# Substitutions in a nanobody against a DUF4399 domain-containing protein

The starting design was a 120-residue nanobody, modelled with all three CDR loops against strands and loops of a DUF4399 domain-containing protein from Leptolyngbyaceae.

Target: MLMVPAGQPVPEITVDIFPDPVNGWNLQVQTANWTFAPEAVNTASNLTEGHGHLYINGEQVTRIYGEWYHLPSLPPGEHVVTVGLNANGHEMLMYEGEPIEASVTVIVPDTAANM

Starting nanobody: QVQLQESGGGLVQPGGSLRLSCTASESIFRFSYMGWYRQISGKERELVARIFSIIGYTDYSDSVKGRFTITRDNTKNTVYLQMNSLKRGDTAVYYCNARKRIGLKATDIWGQGTQVTVSS

Modelled complex:
């Protein structure tokens, strides 16, 4: 874990999710005081750049390096989709004892899967 | 409206054990953490233990380290506090807590409180 000290800009994150017209979902990740830096992954960490870690119901799925990420189809049910900010060395960023992360809930209807 | 349903607690002798549980009305992954605070008579409510939802990291107050253990069952949206080697100083009302973050705002959700009394 990597702590962001008081007295400097703190990275912020929000997430939204949208159905894709063809299949799956499109996740939008918006940040402030943060730069996605895919070219710097696995290098020395700092507090202003890195990547996102994507979780679905607490299970880490992949890394996110930008504002938009396409999720393929999800099984029916409730899915809590979370993105946490991580430095280039893969440390989760923390502020005031809490991870810098955001979540959105998607409910996938159980219609075609039960046919 | 998130609801927290607590159970456990009661009267126990010094050196004894109790197990508290707390079940949330929605997915634990919608909170940044769940845990317990306690209020000892005449004192402010204080952190006892918490477990972070995504990373699973646990955090304990110094007064309970090595004696209390927080665990969870994510399929039941439930956290458990195993309290061992109880001391008279552990007598308090124990409140389940869930921390929910929406945007930049954080909201604490509280259970009704569970009395734990350690007395011979």
């Amino acid at each position: 874990m990597l702590m962001v000290p008081a007295g400097q800009p703190v990275p912020e994150i929000t997430v939204d999710i949208f159905p894709d017209p063809v299949n799956g979902w499109n996740l939008q990740v918006q940040t402030a005081n943060w730069t996605f830096a895919p070219e710097a992954v696995n290098t020395a960490s700092n507090l202003t750049e890195g990547h996102g870690h994507l979780y679905i119901n607490g299970e880490q799925v992949t890394r996110i390096y930008g504002e938009w990420y396409h999720l393929p189809s999800l099984p029916p049910g409730e899915h809590v989709v979370t993105v946490g900010l991580n430095a280039n060395g893969h440390e989760m960023l923390m502020y005031e004892g809490e991870p810098i992360e955001a979540s959105v809930t998607v409910i996938v209807p159980d219609t075609a899967a039960n046919m | 409206q998130v609801q927290l349903q607590e159970s456990g607690g009661g009267l126990v002798q010094p050196g004894g054990s109790l197990r508290l549980s707390c079940t949330a009305s929605e997915s634990i992954f919608r909170f940044s953490y769940m845990g317990w605070y306690r209020q000892i008579s005449g004192k402010e409510r204080e952190l006892v233990a918490r477990i972070f939802s995504i990373i699973g990291y646990t955090d304990y107050s110094d007064s309970v380290k090595g004696r209390f253990t927080i665990t969870r069952d994510n399929t039941k949206n439930t956290v458990y506090l195993q309290m061992n080697s109880l001391k008279r100083g552990d007598t308090a009302v124990y409140y389940c807590n869930a921390r929910k973050r929406i945007g930049l705002k954080a909201t604490d959700i509280w259970g009704q409180g569970t009395q734990v009394t350690v007395s011979s």

All structures and effects described here were predicted, not measured, and real binding may differ. Numbering is sequential along each chain and follows no antibody scheme.

In CDR1, Phe29 and Arg30 lay against target Val80. CDR2 supplied nonpolar contacts: Phe52 with target Pro99, Ile54 with target Tyr55 and Thr82, and Ile55 with target Met92. From CDR3, Arg99 and Arg101 formed salt bridges to target Glu98, which binder Tyr33 also touched. Each mutant was built on and compared with the best design so far, called the template.

## Ile55Glu

Placed in the starting design, Ile55Glu shifted predicted binding very favorably. The isoleucine had rested on target Met92, whereas the glutamate packed against and hydrogen-bonded to target Tyr55, and its backbone bonded to that of target Gly58. Binder Ile54 now reached target Met92 and Pro99, suggesting a better-seated loop. This mutant became the template.

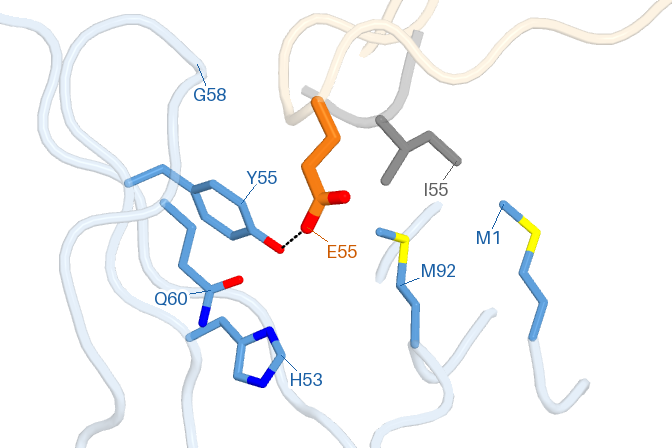
Ile55Glu near target Tyr55, Gly58 and Met92, with the old side chain gray, the new one orange and target residues blue. Only one of the repeated predictions is pictured each time, with dashes for its possible hydrogen bonds; some don't hold up in repeat predictions, and the text doesn't count them.

## Phe29Leu and Ser53Tyr

Phe29Leu with Ser53Tyr was predicted to weaken binding. Tyr53 added packing and hydrogen bonds to the target backbone where serine had scarcely reached, but the smaller Leu29 lost target Gly58 and Val80. Binder Ser32 also lost its hydrogen bond to target Glu98.

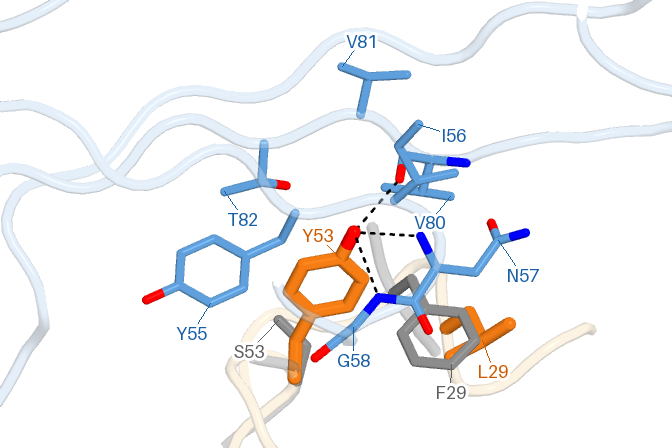
Phe29Leu and Ser53Tyr near target Asn57, Gly58 and Val80.

## Phe52Pro and Leu104Phe

Carrying Phe52Pro and Leu104Phe, the binder formed a much weaker modelled interaction than the template and had no reliable pose. Phe52 had covered target Met94 and Pro99, and Leu104 had touched target Glu12. Proline may have distorted CDR2, although either substitution could be responsible.

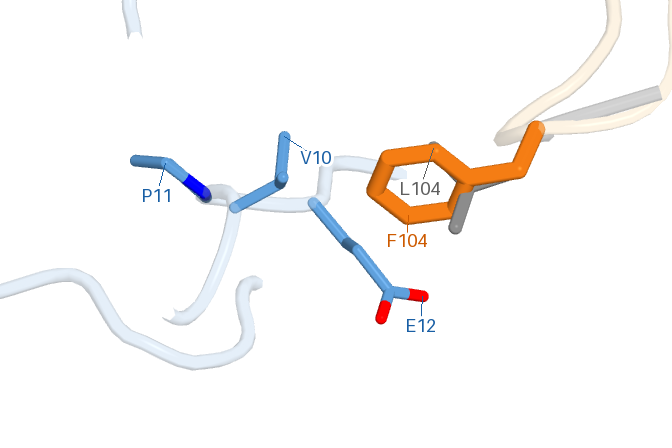
Leu104Phe, laid onto the earlier design's pose, near target Pro11 and Glu12.

## Phe29Gln and Ile54Phe

Introducing Phe29Gln and Ile54Phe shifted computed binding very unfavorably, leaving the binder's placement uncertain. Phe29 had covered target Asn57, Gly58 and Val80, and Ile54 had sat among target Tyr55, Thr82, Met92 and Pro99. A polar amide may suit the first patch poorly, and a ring may crowd the second.

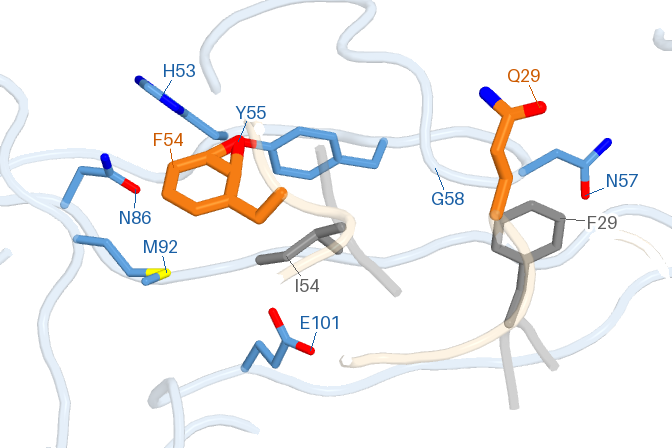
Phe29Gln and Ile54Phe near target Tyr55, Asn57 and Met92.

## Arg101Asp

In the computational screen, Arg101Asp weakened predicted binding greatly, and no dependable pose emerged. The arginine had formed a salt bridge with target Glu98, so reversing its charge probably replaced attraction with repulsion.

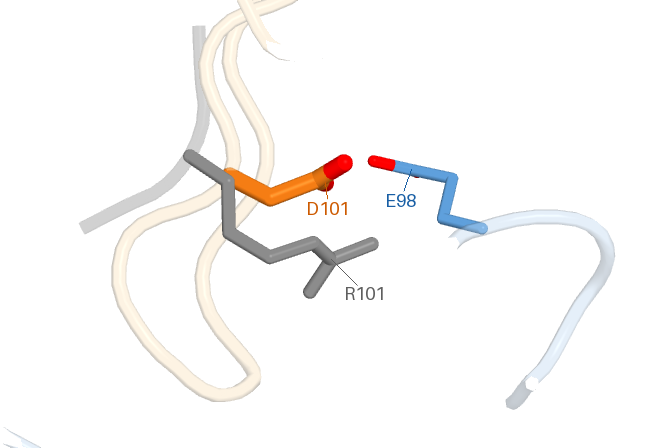
Arg101Asp, laid onto the earlier design's pose, beside target Glu98.

## Ser53Arg and Tyr57Arg

With Ser53Arg and Tyr57Arg, the predicted interaction was much stronger than the template's. Where serine had made little contact, Arg53 formed a salt bridge with target Glu101 and a hydrogen bond to target Ser103. Binder position 57 moved from target Met1 to Met92. Binder Phe52 and Ile54 gained packing against target Glu98 and Glu101, respectively, although binder Ser32 lost its hydrogen bond. Added positive charge plausibly suited this acidic surface. Both substitutions were carried forward into the new template.

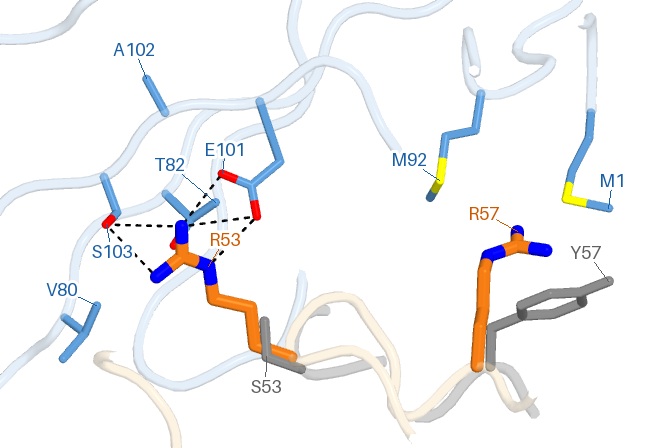
Ser53Arg and Tyr57Arg near target Met92, Glu101 and Ser103.

## Ser32Tyr

Placed in this template, Ser32Tyr shifted expected binding sharply for the worse, and the binder could not be placed with confidence. The serine had only grazed target Glu98 and Glu101, and there may have been no room for a ring.

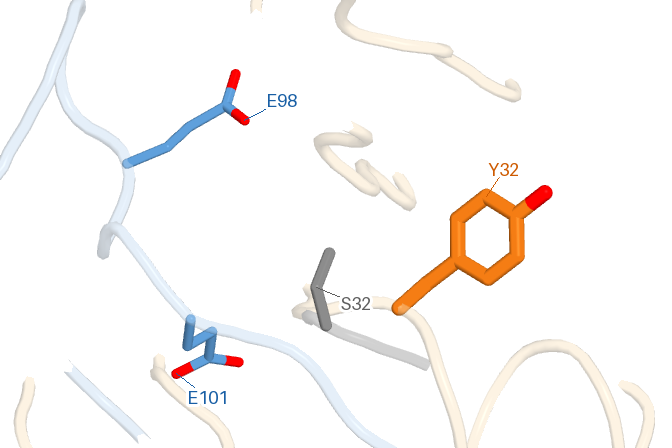
Ser32Tyr beside target Glu98 and Glu101.

## Arg30Asn and Arg101Gly

Arg30Asn with Arg101Gly was predicted to weaken binding substantially. In the template, these arginines formed salt bridges with target Glu78 and Glu98, respectively, which their replacements hardly reached. Packing by binder Phe52 and Leu104 also diminished, and a new contact from binder Ile102 to target Glu101 apparently did not compensate.

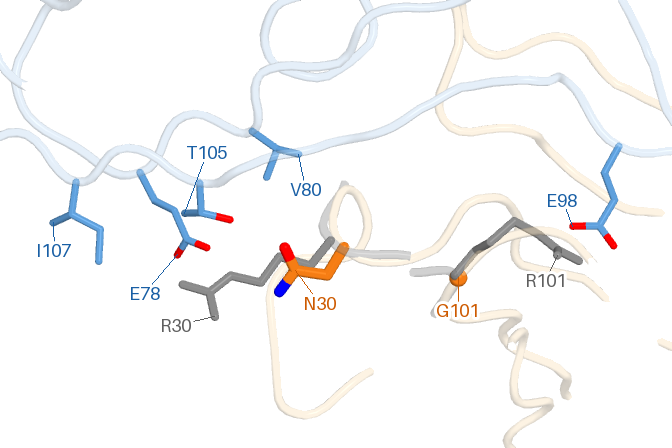
Arg30Asn and Arg101Gly near target Glu78 and Glu98.

## Ser27Lys and Ile54Tyr

The mutant carrying Ser27Lys and Ile54Tyr had a far weaker computed interaction than the template, with no trustworthy pose. Ser27 had been peripheral, whereas Ile54 had fitted among target Tyr55, Thr82, Met92 and Glu101. Crowding by a ring was again plausible, but the lysine may have contributed.

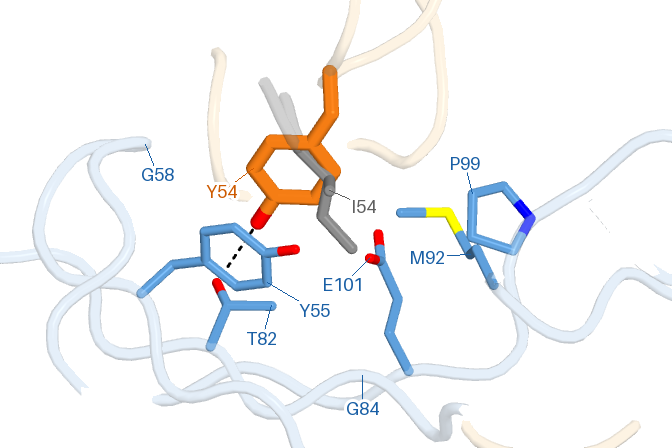
Ile54Tyr near target Tyr55, Thr82 and Met92.

## Arg30Asn and Tyr33Lys

Together, Arg30Asn and Tyr33Lys caused a large unfavorable shift in predicted binding. Lys33 kept the tyrosine's packing against target Glu98 and added a salt bridge, but Asn30 lost the bridge to target Glu78. Further charge at an already paired glutamate may have been worth less than a separate anchor.

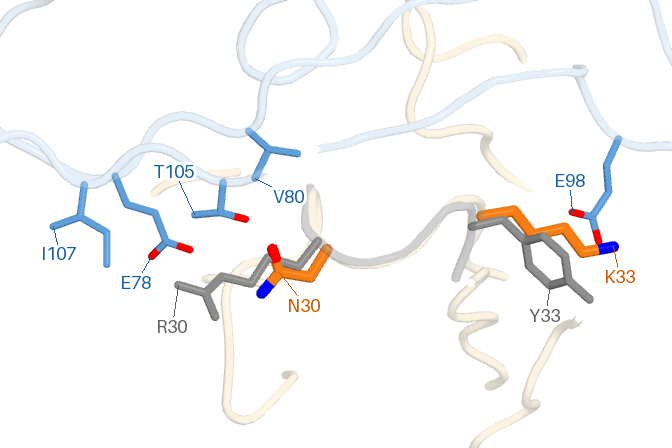
Arg30Asn and Tyr33Lys near target Glu78, Val80 and Glu98.

## Arg53Ser and Glu55Phe

Arg53Ser with Glu55Phe was predicted to weaken binding severely, and the pose became uncertain. The pair removed both the arginine that had engaged target Glu101 and Ser103 and the glutamate beside target Tyr55, so their effects could not be separated.

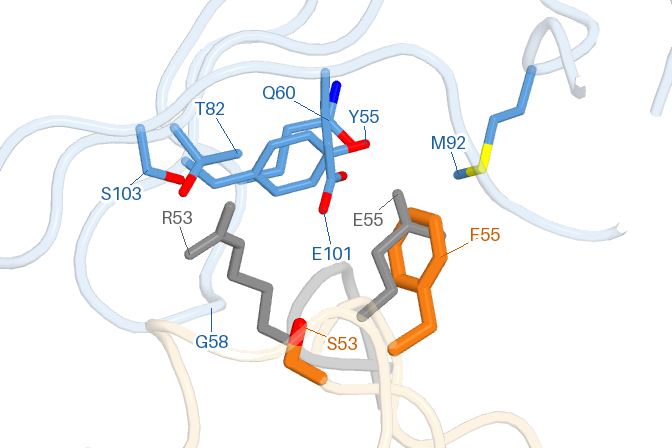
Arg53Ser and Glu55Phe near target Tyr55, Glu101 and Ser103.

## Glu55Thr

Carrying Glu55Thr, the binder formed a weaker modelled interaction than the template. Threonine gave up the packing against target Tyr55 and the backbone bond to target Gly58, settling on target Met92 as the original isoleucine had. Both residues are β-branched, which may disfavor the loop shape that bond requires.

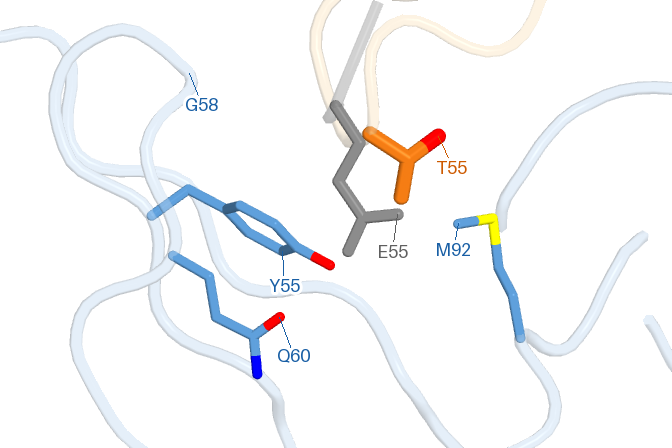
Glu55Thr near target Tyr55, Gly58 and Met92.

## Phe52Tyr

In the template, Phe52Tyr shifted computed binding unfavorably. The ring stayed on target Pro99 but exchanged target Glu98 for Met94, and the residue hydrogen-bonded to the backbone of target Gly97. That bond may not have repaid the cost of burying a hydroxyl and moving the ring.

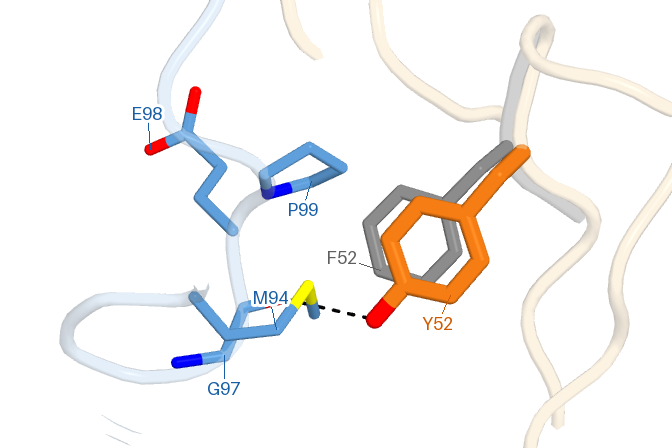
Phe52Tyr near target Met94, Gly97 and Pro99.

## Phe52Trp

The screen predicted that Phe52Trp would weaken binding. Tryptophan retained the contacts with target Glu98 and Pro99, but its bulk seemingly disturbed its neighbors. Binder Tyr33 left target Glu98, and binder Arg50 and Arg53 lost their hydrogen bonds to target Gly97 and Ser103, respectively.

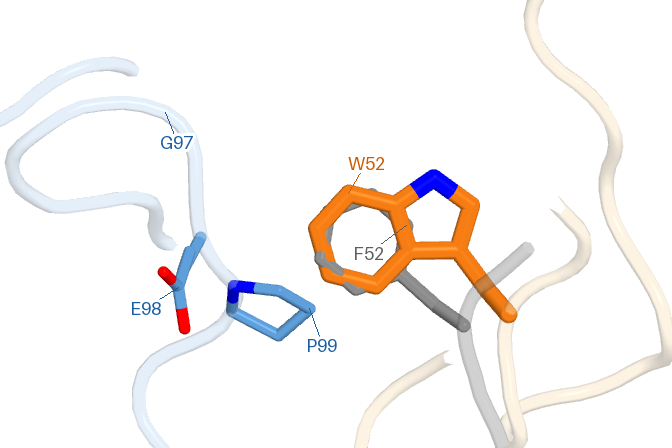
Phe52Trp beside target Gly97, Glu98 and Pro99.

## Phe29Ser and Arg50Tyr

With Phe29Ser and Arg50Tyr, the expected interaction was much weaker than the template's. The small Ser29 kept target Val80 but no longer covered target Asn57 and Gly58, while Tyr50 lacked the arginine's hydrogen bond to the backbone of target Gly97. Either loss could have mattered.

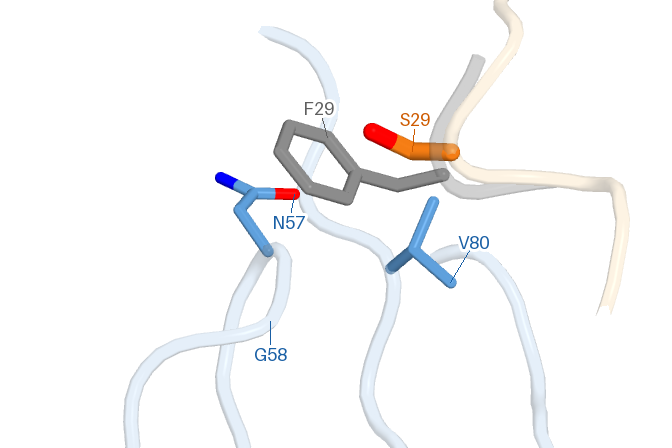
Phe29Ser near target Asn57, Gly58 and Val80.

## Phe52Ser

On its own, Phe52Ser shifted predicted binding very unfavorably and left no reliable pose. Serine offers little surface to replace a ring lying across target Glu98 and Pro99, suggesting that this packing was central to the interface.

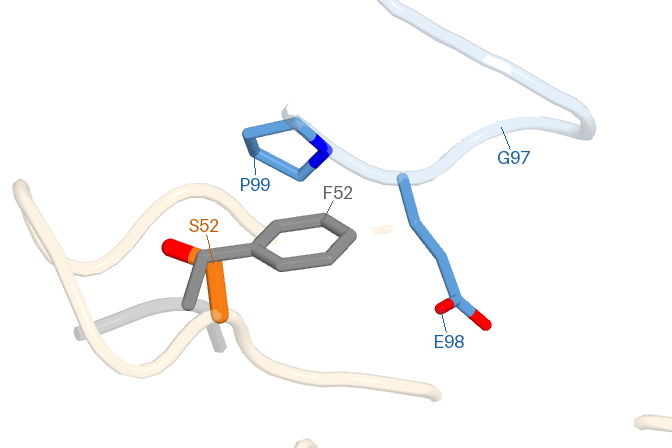
Phe52Ser beside target Glu98 and Pro99.

## Arg53His and Arg99Lys

Arg53His with Arg99Lys was predicted to weaken binding greatly. Lys99 preserved the salt bridge to target Glu98. His53, shorter than arginine and mostly neutral, hydrogen-bonded to target Glu101 but lost the salt bridge there and the bond to target Ser103. Packing around binder Tyr33, Phe52 and Ile54 also changed. The contacts pointed toward the histidine, though neither substitution was tested alone.

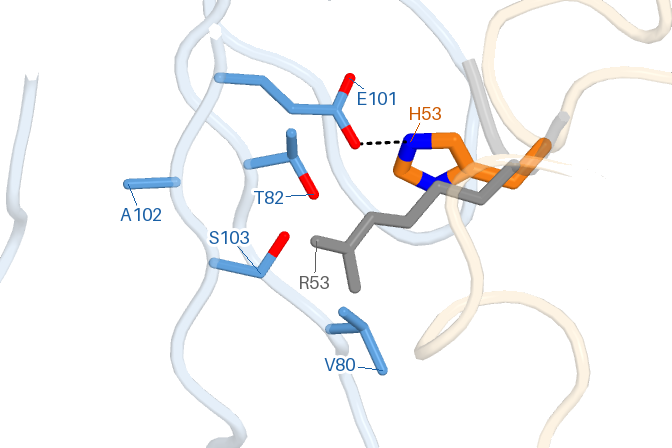
Arg53His near target Thr82, Glu101 and Ser103.

## Ser32Gly and Ile54His

Carrying Ser32Gly and Ile54His, the binder had a far weaker computed interaction than the template, and its position was unresolved. Ser32 had made little contact, but glycine may have loosened CDR1, while histidine put a polar ring where Ile54 had packed against target Tyr55 and Met92.

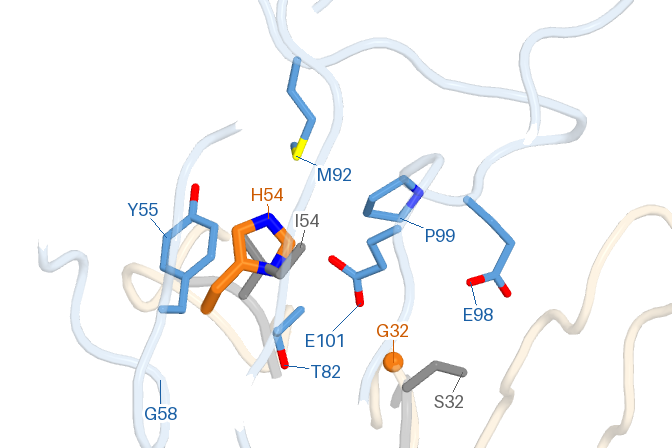
Ser32Gly and Ile54His near target Tyr55, Met92 and Glu98.

## The final design and the target's preferences

The best design combined Ser53Arg, Ile55Glu and Tyr57Arg, all in CDR2, and was predicted to bind far better than the starting nanobody.

Final nanobody: QVQLQESGGGLVQPGGSLRLSCTASESIFRFSYMGWYRQISGKERELVARIFRIEGRTDYSDSVKGRFTITRDNTKNTVYLQMNSLKRGDTAVYYCNARKRIGLKATDIWGQGTQVTVSS

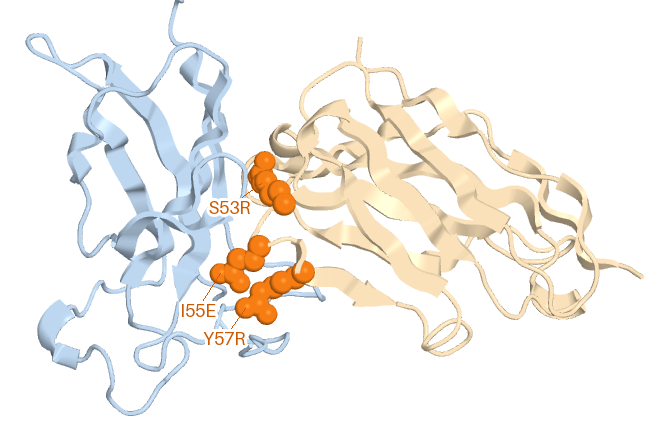
The final complex, with the target pale blue, the binder pale orange and side chains that differ from the start as orange spheres.

The predictions favored arginines spread across the target's glutamates: binder Arg30 at target Glu78, binder Arg53 at target Glu101, and binder Arg99 and Arg101 at target Glu98. Binder Arg50 bonded to the target backbone, and binder Arg57 rested on target Met92. At binder position 55, glutamate was preferred to isoleucine or threonine, and came with a backbone bond to target Gly58.

For packing, the predictions favored phenylalanine at binder position 52 over tyrosine, tryptophan and especially serine. They also supported keeping binder Phe29 and Ile54, although that evidence came only from paired substitutions. They disfavored an acid at binder position 101, a bulky ring at 32, and mutants that placed rings at 54 or gave up an existing salt bridge, even when new contacts formed elsewhere.